# Substitutions in a minibinder against TsaE

The target is the tRNA threonylcarbamoyladenosine biosynthesis protein TsaE from Verrucomicrobiales.

Target sequence: MQGRATSPEAMEDLGRAAAGLAGPGSVFALVGGLGAGKTHWTKGFVAAAGSSSVVTSPTFGLVHEYPGGRWPVFHLDFYRLESADELVALGWDEYLDQNGVIIAEWGDKFPELLPPETVWLQFSVDPDGGRTVREIRN

Starting binder sequence: MMSRAQLLLESRRALRRAYRDRASDGELRELTREVRRRFQAQPPESEAARRLYAELLRALRRAAQ

Structure prediction before any mutation:
Amino acid sequence: MQGRATSPEAMEDLGRAAAGLAGPGSVFALVGGLGAGKTHWTKGFVAAAGSSSVVTSPTFGLVHEYPGGRWPVFHLDFYRLESADELVALGWDEYLDQNGVIIAEWGDKFPELLPPETVWLQFSVDPDGGRTVREIRN
Amino acid sequence: MMSRAQLLLESRRALRRAYRDRASDGELRELTREVRRRFQAQPPESEAARRLYAELLRALRRAAQ
Repeated sequence: MQGRATSPEAMEDLGRAAAGLAGPGSVFALVGGLGAGKTHWTKGFVAAAGSSSVVTSPTFGLVHEYPGGRWPVFHLDFYRLESADELVALGWDEYLDQNGVIIAEWGDKFPELLPPETVWLQFSVDPDGGRTVREIRN
Repeated sequence: MMSRAQLLLESRRALRRAYRDRASDGELRELTREVRRRFQAQPPESEAARRLYAELLRALRRAAQ
């Protein structure tokens, strides 16, 4: 899975395409710096899943839940978590066991807690200001 | 080499599966023994980890009673 986006709408289109490949229990780990497009990608994903929820970046360990589509989508951001224990304290086991789709921004922060079938996506800012999304092997 | 967080995660998932599958009292006691053994080797050292471990043990004791 690889794509390039030169606008927020193009990044949403990449997320939309990824939703077509997802199923119950899918986990997407989004890796990349601030402003690389992770939340725009997620917005497209959630819309394509059929949810009308408003997608915003989660903060301070909150989990955003987007119901109403083909499966529930759980959107997390690991950036501000200080330890893997805090991720467990949020109920990470419960989200993994609900058989929905998980989107974890900064997902490389606690890789030992992600399932082996996780799809790892690297977000990069290109020299010309565009963005690239590429599936990587973790 | 399983980290403490991985151990907490996997133990909580195992307890949830045991409830879902209506495990016998004997199966629950075996799970409790395994959880205690693993945590003796890697004791919880953060306040969050100690709280999670205490909650896990309480849930296991209730399930085995």

All structures and binding outcomes described here are computed predictions, not measurements.

## p.Ala5Tyr

Once p.Ala5Tyr is made, the binder is predicted to grip the target far more loosely than the starting design does. Binder Ala5, in helix 1, rests against target Ala84 and Leu113, whereas the tyrosine mutant cannot be placed reliably on the target. A space that suits a methyl group probably has no room for an aromatic ring. The starting design remains the current lead.

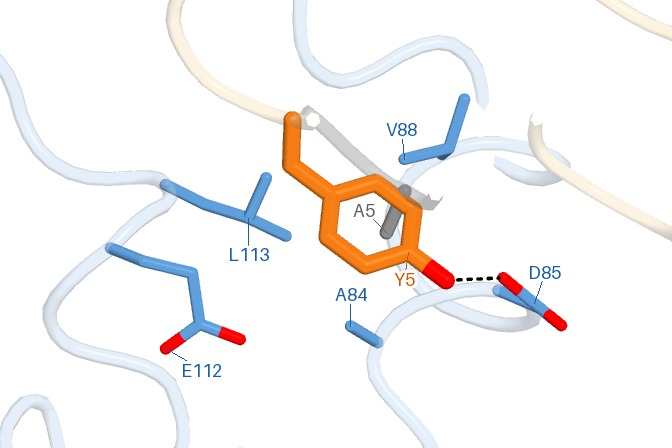
Close-up of p.Ala5Tyr, with the old side chain in gray, the new one in orange, and target Ala84, Asp85, Val88, Glu112 and Leu113 in blue. Here and below, any dashes link polar atoms that lie close in one sampled model; the text counts only contacts that most of the models share.

## p.Arg13Val

In the p.Arg13Val mutant, predicted recognition of the target is poorer than in the current lead. Binder Arg13 extends from helix 1 along target Asp93, Leu96 and Asp97, forming a salt bridge with Asp97. With valine, the binding arrangement becomes uncertain, plausibly because this short, branched side chain has neither the reach nor the charge of arginine. Arg13 stays.

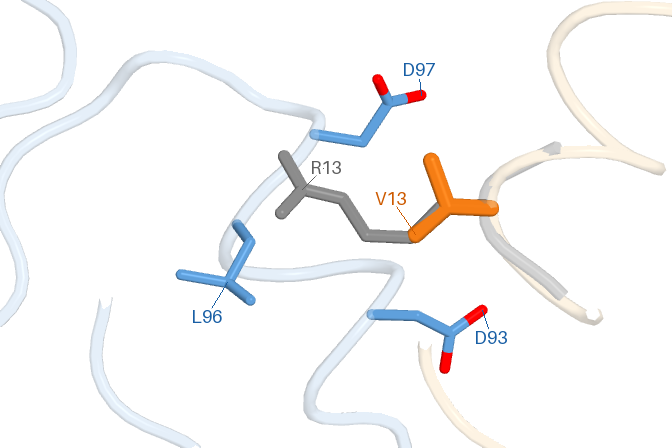
The p.Arg13Val site with target Asp93, Leu96 and Asp97.

## p.Ala49Tyr

Introducing p.Ala49Tyr leaves the binder's predicted affinity about the same. Binder Ala49, in helix 3, only grazes target Asp85, and tyrosine finds no lasting partner.

Elsewhere, binder Arg51 gains a hydrogen bond to the backbone of target Ala89, while binder Ser46 loses its hydrogen bond to target Asp85. Binder Arg13 and Leu52 also stop packing against target Asp97 and Val88, respectively. These changes may roughly cancel, and the substitution is not kept.

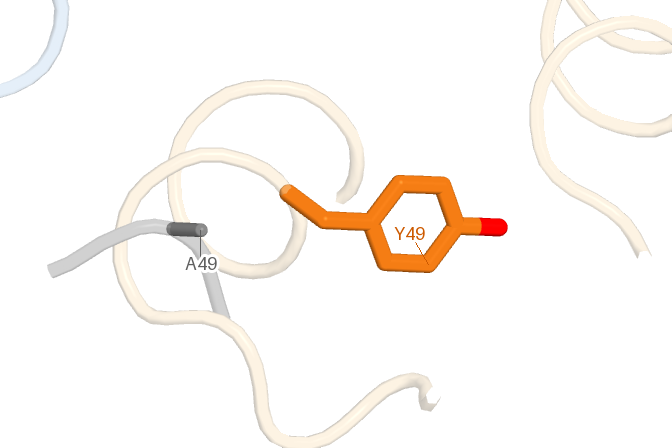
The p.Ala49Tyr site, with the old binder overlaid on the new pose and no target residue near enough to draw.

## p.Arg12Met

The predicted consequence of p.Arg12Met is greatly weakened binding. Binder Arg12, in helix 1, lies against target Asp93 and forms salt bridges with Asp93 and Glu94. Methionine is also long and flexible, but this mutant has no dependable bound structure. The likely cause is the loss of positive charge beside the target's acidic side chains. The lead is unchanged.

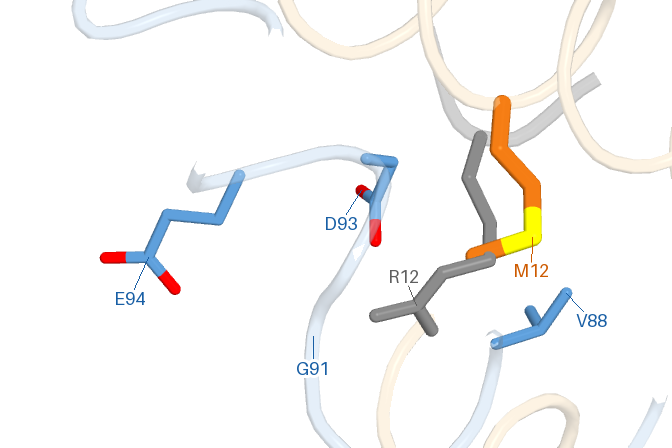
The p.Arg12Met site with target Val88, Gly91, Asp93 and Glu94.

## p.Tyr19Ile

With p.Tyr19Ile, the binder is expected to hold the target more tightly than the current lead does. Neither tyrosine nor isoleucine at this helix 1 position makes sustained contact with the target, so the contacts do not explain the gain. An indirect effect on the binder's own structure is possible. This mutant becomes the current lead, and Ile19 is carried forward.

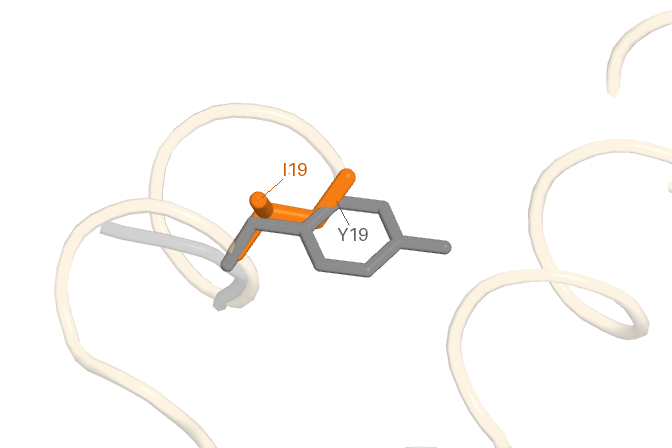
The p.Tyr19Ile site, with no target residue close enough to show.

## p.Arg12Leu

Predicted recognition of the target is far poorer in the p.Arg12Leu mutant. In the lead, binder Arg12 pairs with target Asp93 and Glu94, but no trustworthy arrangement emerges with leucine. Leucine generally suits a helix, yet offers nothing to a carboxylate. As with methionine, hydrophobic bulk seems unable to replace the charge, and the substitution is set aside.

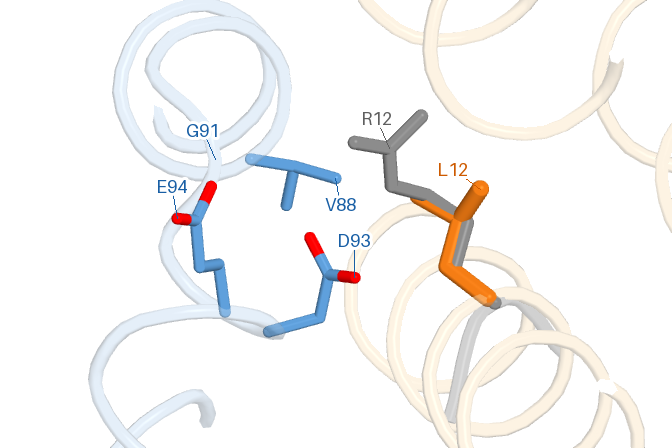
The p.Arg12Leu site with target Val88, Gly91, Asp93 and Glu94.

## p.Arg12Lys

Introducing p.Arg12Lys leaves computed affinity essentially unchanged. Binder Lys12 preserves the packing and salt bridge with target Asp93, gives up the bridge to target Glu94, and adds contact with target Val88.

Set beside methionine and leucine, lysine suggests that the position needs a positive charge on a long side chain, and that arginine's particular shape matters less. With no clear gain, the lead retains Arg12.

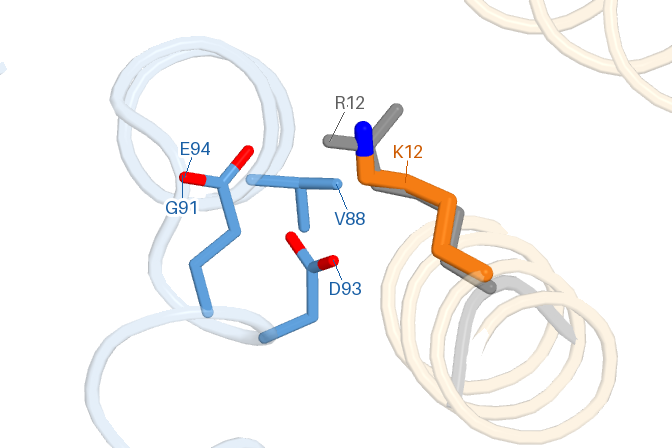
The p.Arg12Lys site with target Val88, Gly91, Asp93 and Glu94.

## p.Ala48Val

The modelled consequence of p.Ala48Val is greatly strengthened binding. Binder Ala48, in helix 3, scarcely reaches target Asp85, while valine sits snugly against it. Meanwhile, binder Arg12 gains contact with target Val88 and loses its salt bridge to target Glu94.

Valine's extra methyl groups probably fill space that alanine leaves empty, since even an acidic residue has carbon atoms to pack against. The mutant becomes the current lead, carrying Ile19 and Val48.

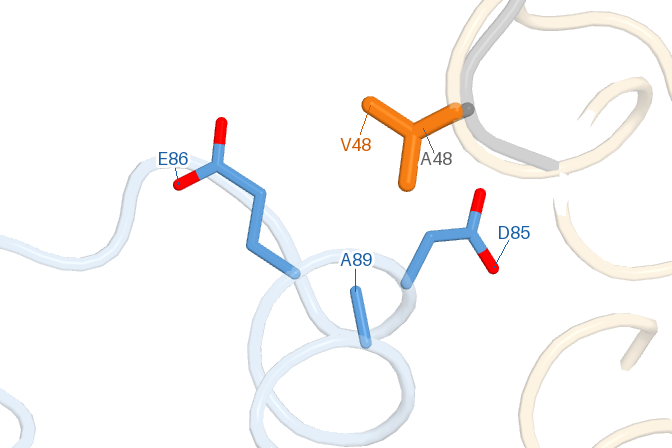
The p.Ala48Val site with target Asp85, Glu86 and Ala89.

## p.Leu52Ala

Once p.Leu52Ala is made, the predicted grip is looser than the current lead's. Binder Leu52, in helix 3, covers target Val88 and Ala89, whereas alanine keeps no consistent contact.

Binder Leu8 now meets target Val88, and binder Ala49 settles against target Asp85. Binder Arg12 trades its contact with target Val88 for a salt bridge to Glu94. These adjustments apparently cannot make up for the lost hydrophobic packing, and Leu52 stays.

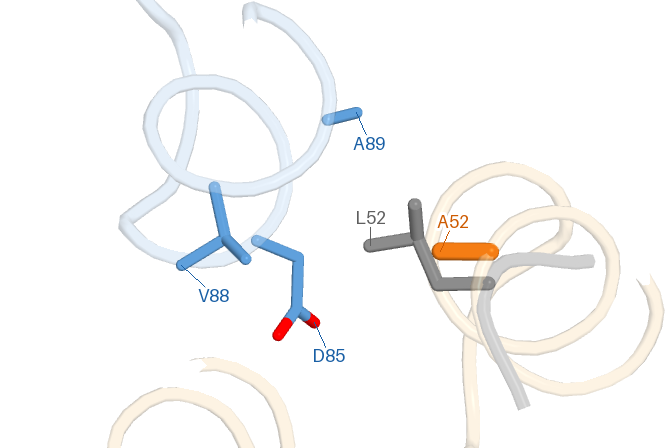
The p.Leu52Ala site with target Asp85, Val88 and Ala89.

## p.Gln6Asp

In the p.Gln6Asp mutant, modelled recognition is far poorer. Binder Gln6, in helix 1, leans on target Glu112 and forms a hydrogen bond to its backbone. The mutant's position on the target is unresolved. Aspartate is shorter, normally cannot donate a side-chain hydrogen bond, and would bring negative charge near a glutamate, any of which could contribute. The lead keeps Gln6.

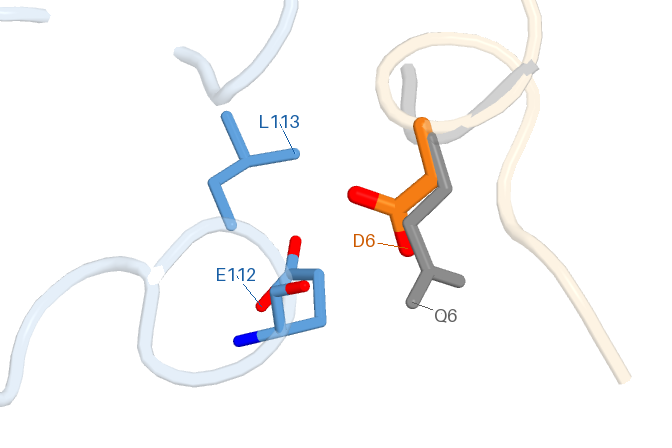
The p.Gln6Asp mutant overlaid on the earlier design's pose, with target Glu112 and Leu113.

## p.Arg12Leu in the Val48 background

Introducing p.Arg12Leu into the current lead sharply decreases predicted affinity. Here binder Arg12 touches target Val88 and Asp93 and forms a salt bridge only with Asp93. Although leucine might seem a good partner for valine, it again yields no reliable complex. The added packing from binder Val48 does not appear to make the charge dispensable, and the lead stands.

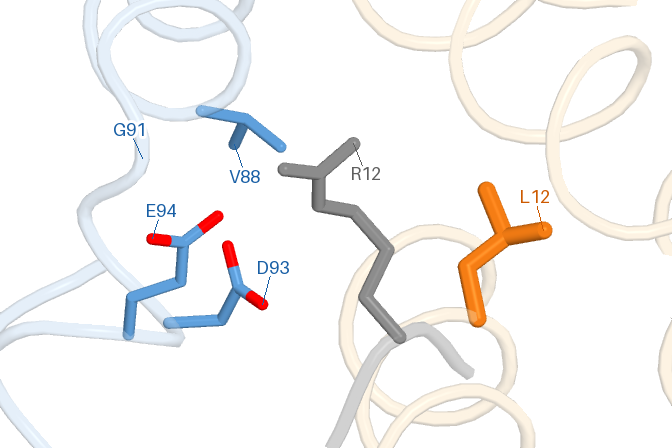
The p.Arg12Leu mutant overlaid on the earlier design's pose, with target Val88, Gly91, Asp93 and Glu94.

## p.Arg16Ala

The expected consequence of p.Arg16Ala is much weaker binding. Binder Arg16, a helical turn beyond Arg12 and Arg13, forms salt bridges with target Asp93 and Asp97 and lies against Glu94 and Asp97. With alanine, no convincing binding mode is found. Cutting the side chain back to a methyl group probably deprives this acidic cluster of an important partner. Arg16 is retained.

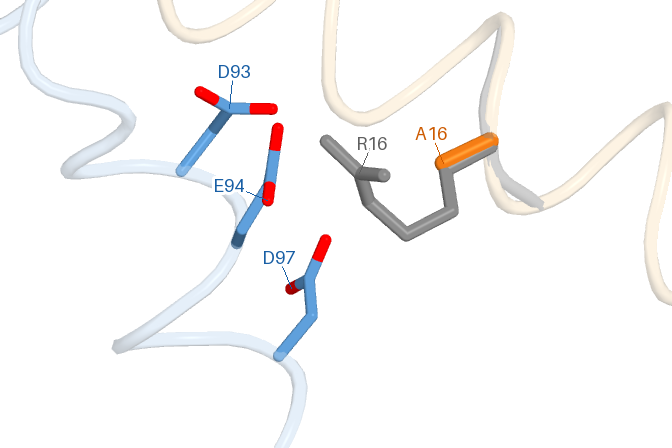
The p.Arg16Ala mutant overlaid on the earlier design's pose, with target Asp93, Glu94 and Asp97.

## p.Ala64Gln

With p.Ala64Gln, the binder is predicted to hold the target about as tightly as the current lead does. Position 64 lies in helix 3 near the binder's C terminus, and neither side chain engages the target persistently. A polar residue that suits helices is plausibly easy to accommodate there. The substitution is not carried forward.

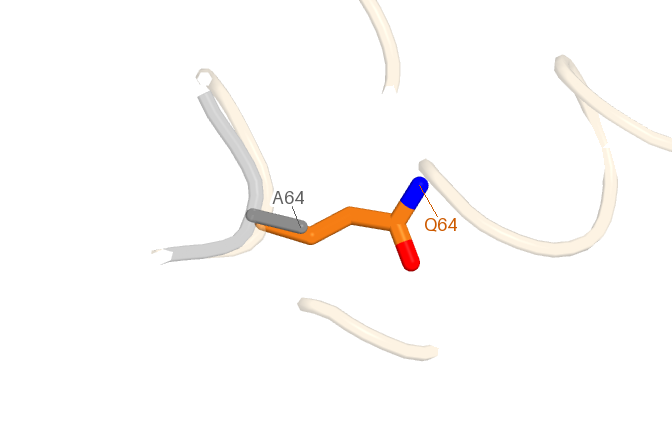
The p.Ala64Gln site, with no target residue near enough to draw.

## p.Arg13Asn

Computed recognition of the target is far poorer in the p.Arg13Asn mutant. Binder Arg13 spans target Asp93, Leu96 and Asp97 and pairs its charge with Asp97, while asparagine leaves the placement of the binder in doubt. Nonpolar valine and polar asparagine are both short and uncharged, which suggests that the position depends on length, charge or both. The lead is unchanged.

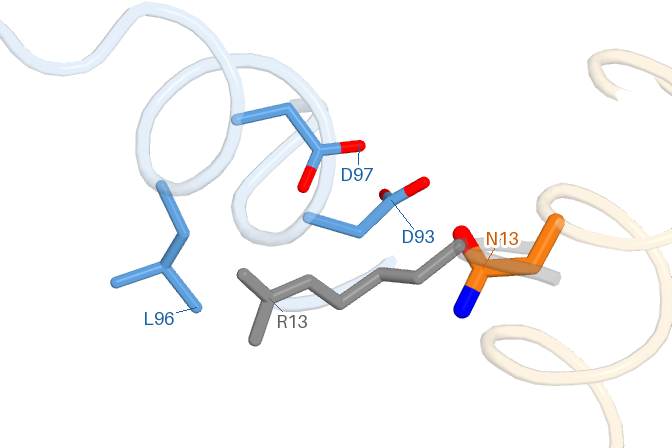
The p.Arg13Asn site with target Asp93, Leu96 and Asp97.

## p.Leu52Glu

Introducing p.Leu52Glu decreases the binder's predicted affinity. Glutamate preserves leucine's contact with target Ala89 but loses that with target Val88, which binder Leu8 now touches. A carboxylate is probably a poor match for a nonpolar patch bordered by acidic residues. Together with the alanine mutant, this points to a need for a sizeable hydrophobic side chain, and Leu52 stays.

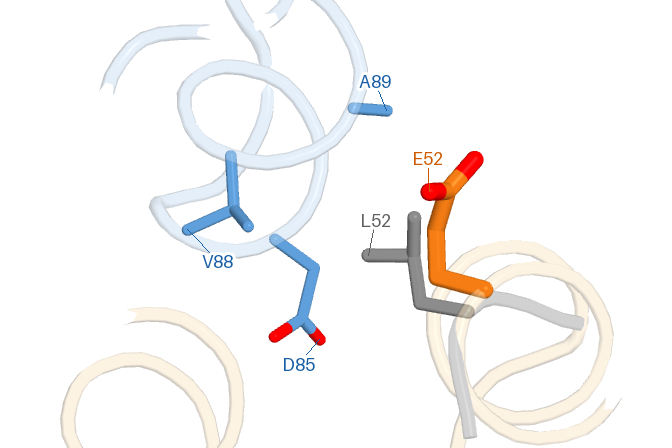
The p.Leu52Glu site with target Asp85, Val88 and Ala89.

## p.Ala49Gly

The predicted consequence of p.Ala49Gly is strengthened binding. Like alanine, binder Gly49 only brushes target Asp85, and a salt bridge between binder Arg4 and target Asp85 disappears. These contacts do not account for the improvement. Glycine might let helix 3 settle differently, but simple crowding is a doubtful explanation, since tyrosine is tolerated here in the starting design. The mutant becomes the current lead, adding Gly49 to Ile19 and Val48.

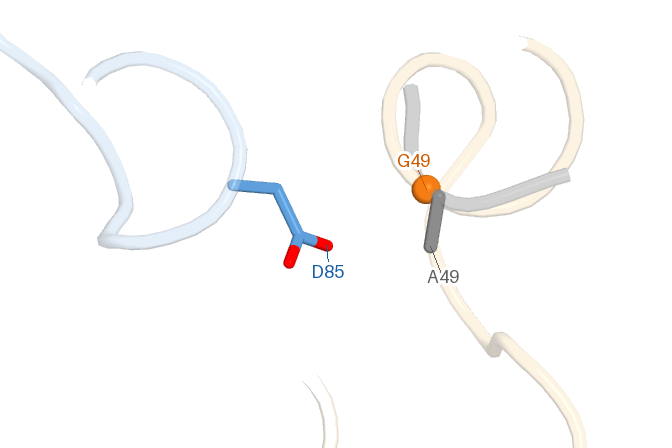
The p.Ala49Gly site with target Asp85.

## p.Ala5Tyr in the Gly49 background

Once p.Ala5Tyr is made in the current lead, the modelled grip is far looser. Binder Ala5 still nestles against target Ala84 and Leu113, and tyrosine again leaves the complex poorly defined. The same outcome in different backgrounds supports a local size limit that gains elsewhere do not relieve. Ala5 is retained.

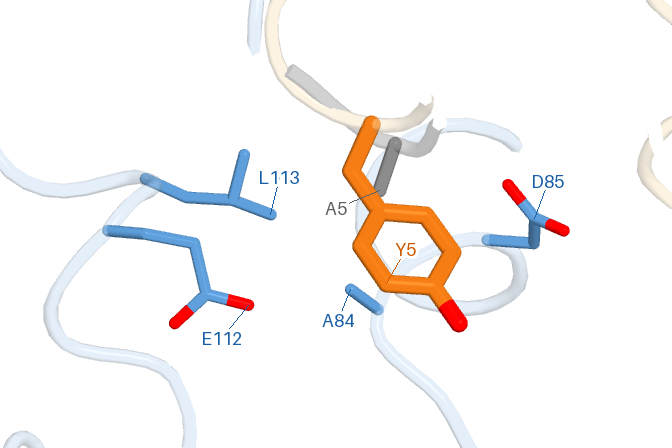
The p.Ala5Tyr site with target Ala84, Asp85, Glu112 and Leu113.

## p.Tyr19Ile/p.Ala48Val/p.Ala49Gly

The best design in the series is p.Tyr19Ile/p.Ala48Val/p.Ala49Gly. It is predicted to bind far better than the starting design, and its interface is modelled with confidence.

Final binder sequence: MMSRAQLLLESRRALRRAIRDRASDGELRELTREVRRRFQAQPPESEVGRRLYAELLRALRRAAQ

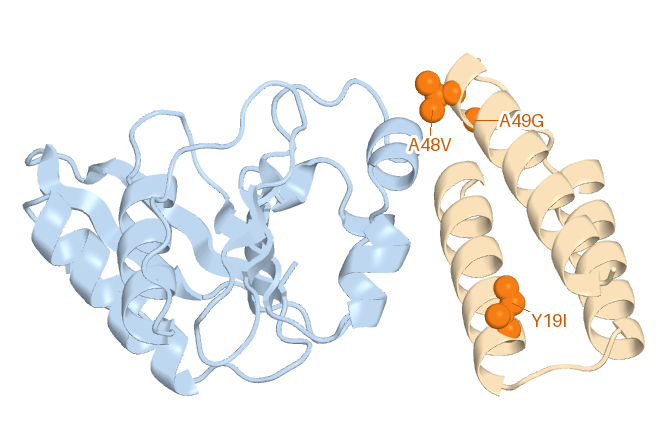
The whole final complex, with the target in pale blue, the binder in pale orange, and the side chains changed by p.Tyr19Ile/p.Ala48Val/p.Ala49Gly as orange spheres.

## What TsaE wants from a binder

The predictions favor long, positively charged side chains at binder positions 12, 13 and 16, facing target Asp93, Glu94 and Asp97. Arginine serves at each, and lysine is tolerated at 12. Every uncharged replacement tried at these positions lowers predicted affinity.

Earlier in helix 1, they favor a small residue at binder position 5, against target Ala84 and Leu113, and glutamine at 6, hydrogen bonded to the backbone of target Glu112. Binder Leu9 sits among target Trp92, Asp93, Leu96 and Leu113, so a hydrophobic residue looks appropriate there, although no mutant tests it.

On helix 3, the preference is for nonpolar packing. In the final design, binder Val48 meets target Asp85 and Glu86, and binder Leu52 covers target Asp85, Val88 and Ala89. Binder Ser46, in the preceding loop, adds a hydrogen bond to target Asp85. Binder Ile19 and Gly49 are also favored, for reasons the contacts leave open.

In the binder, the predictions argue against a bulky ring at position 5, aspartate at 6, loss of positive charge at 12, 13 or 16, and a very small or acidic side chain at 52.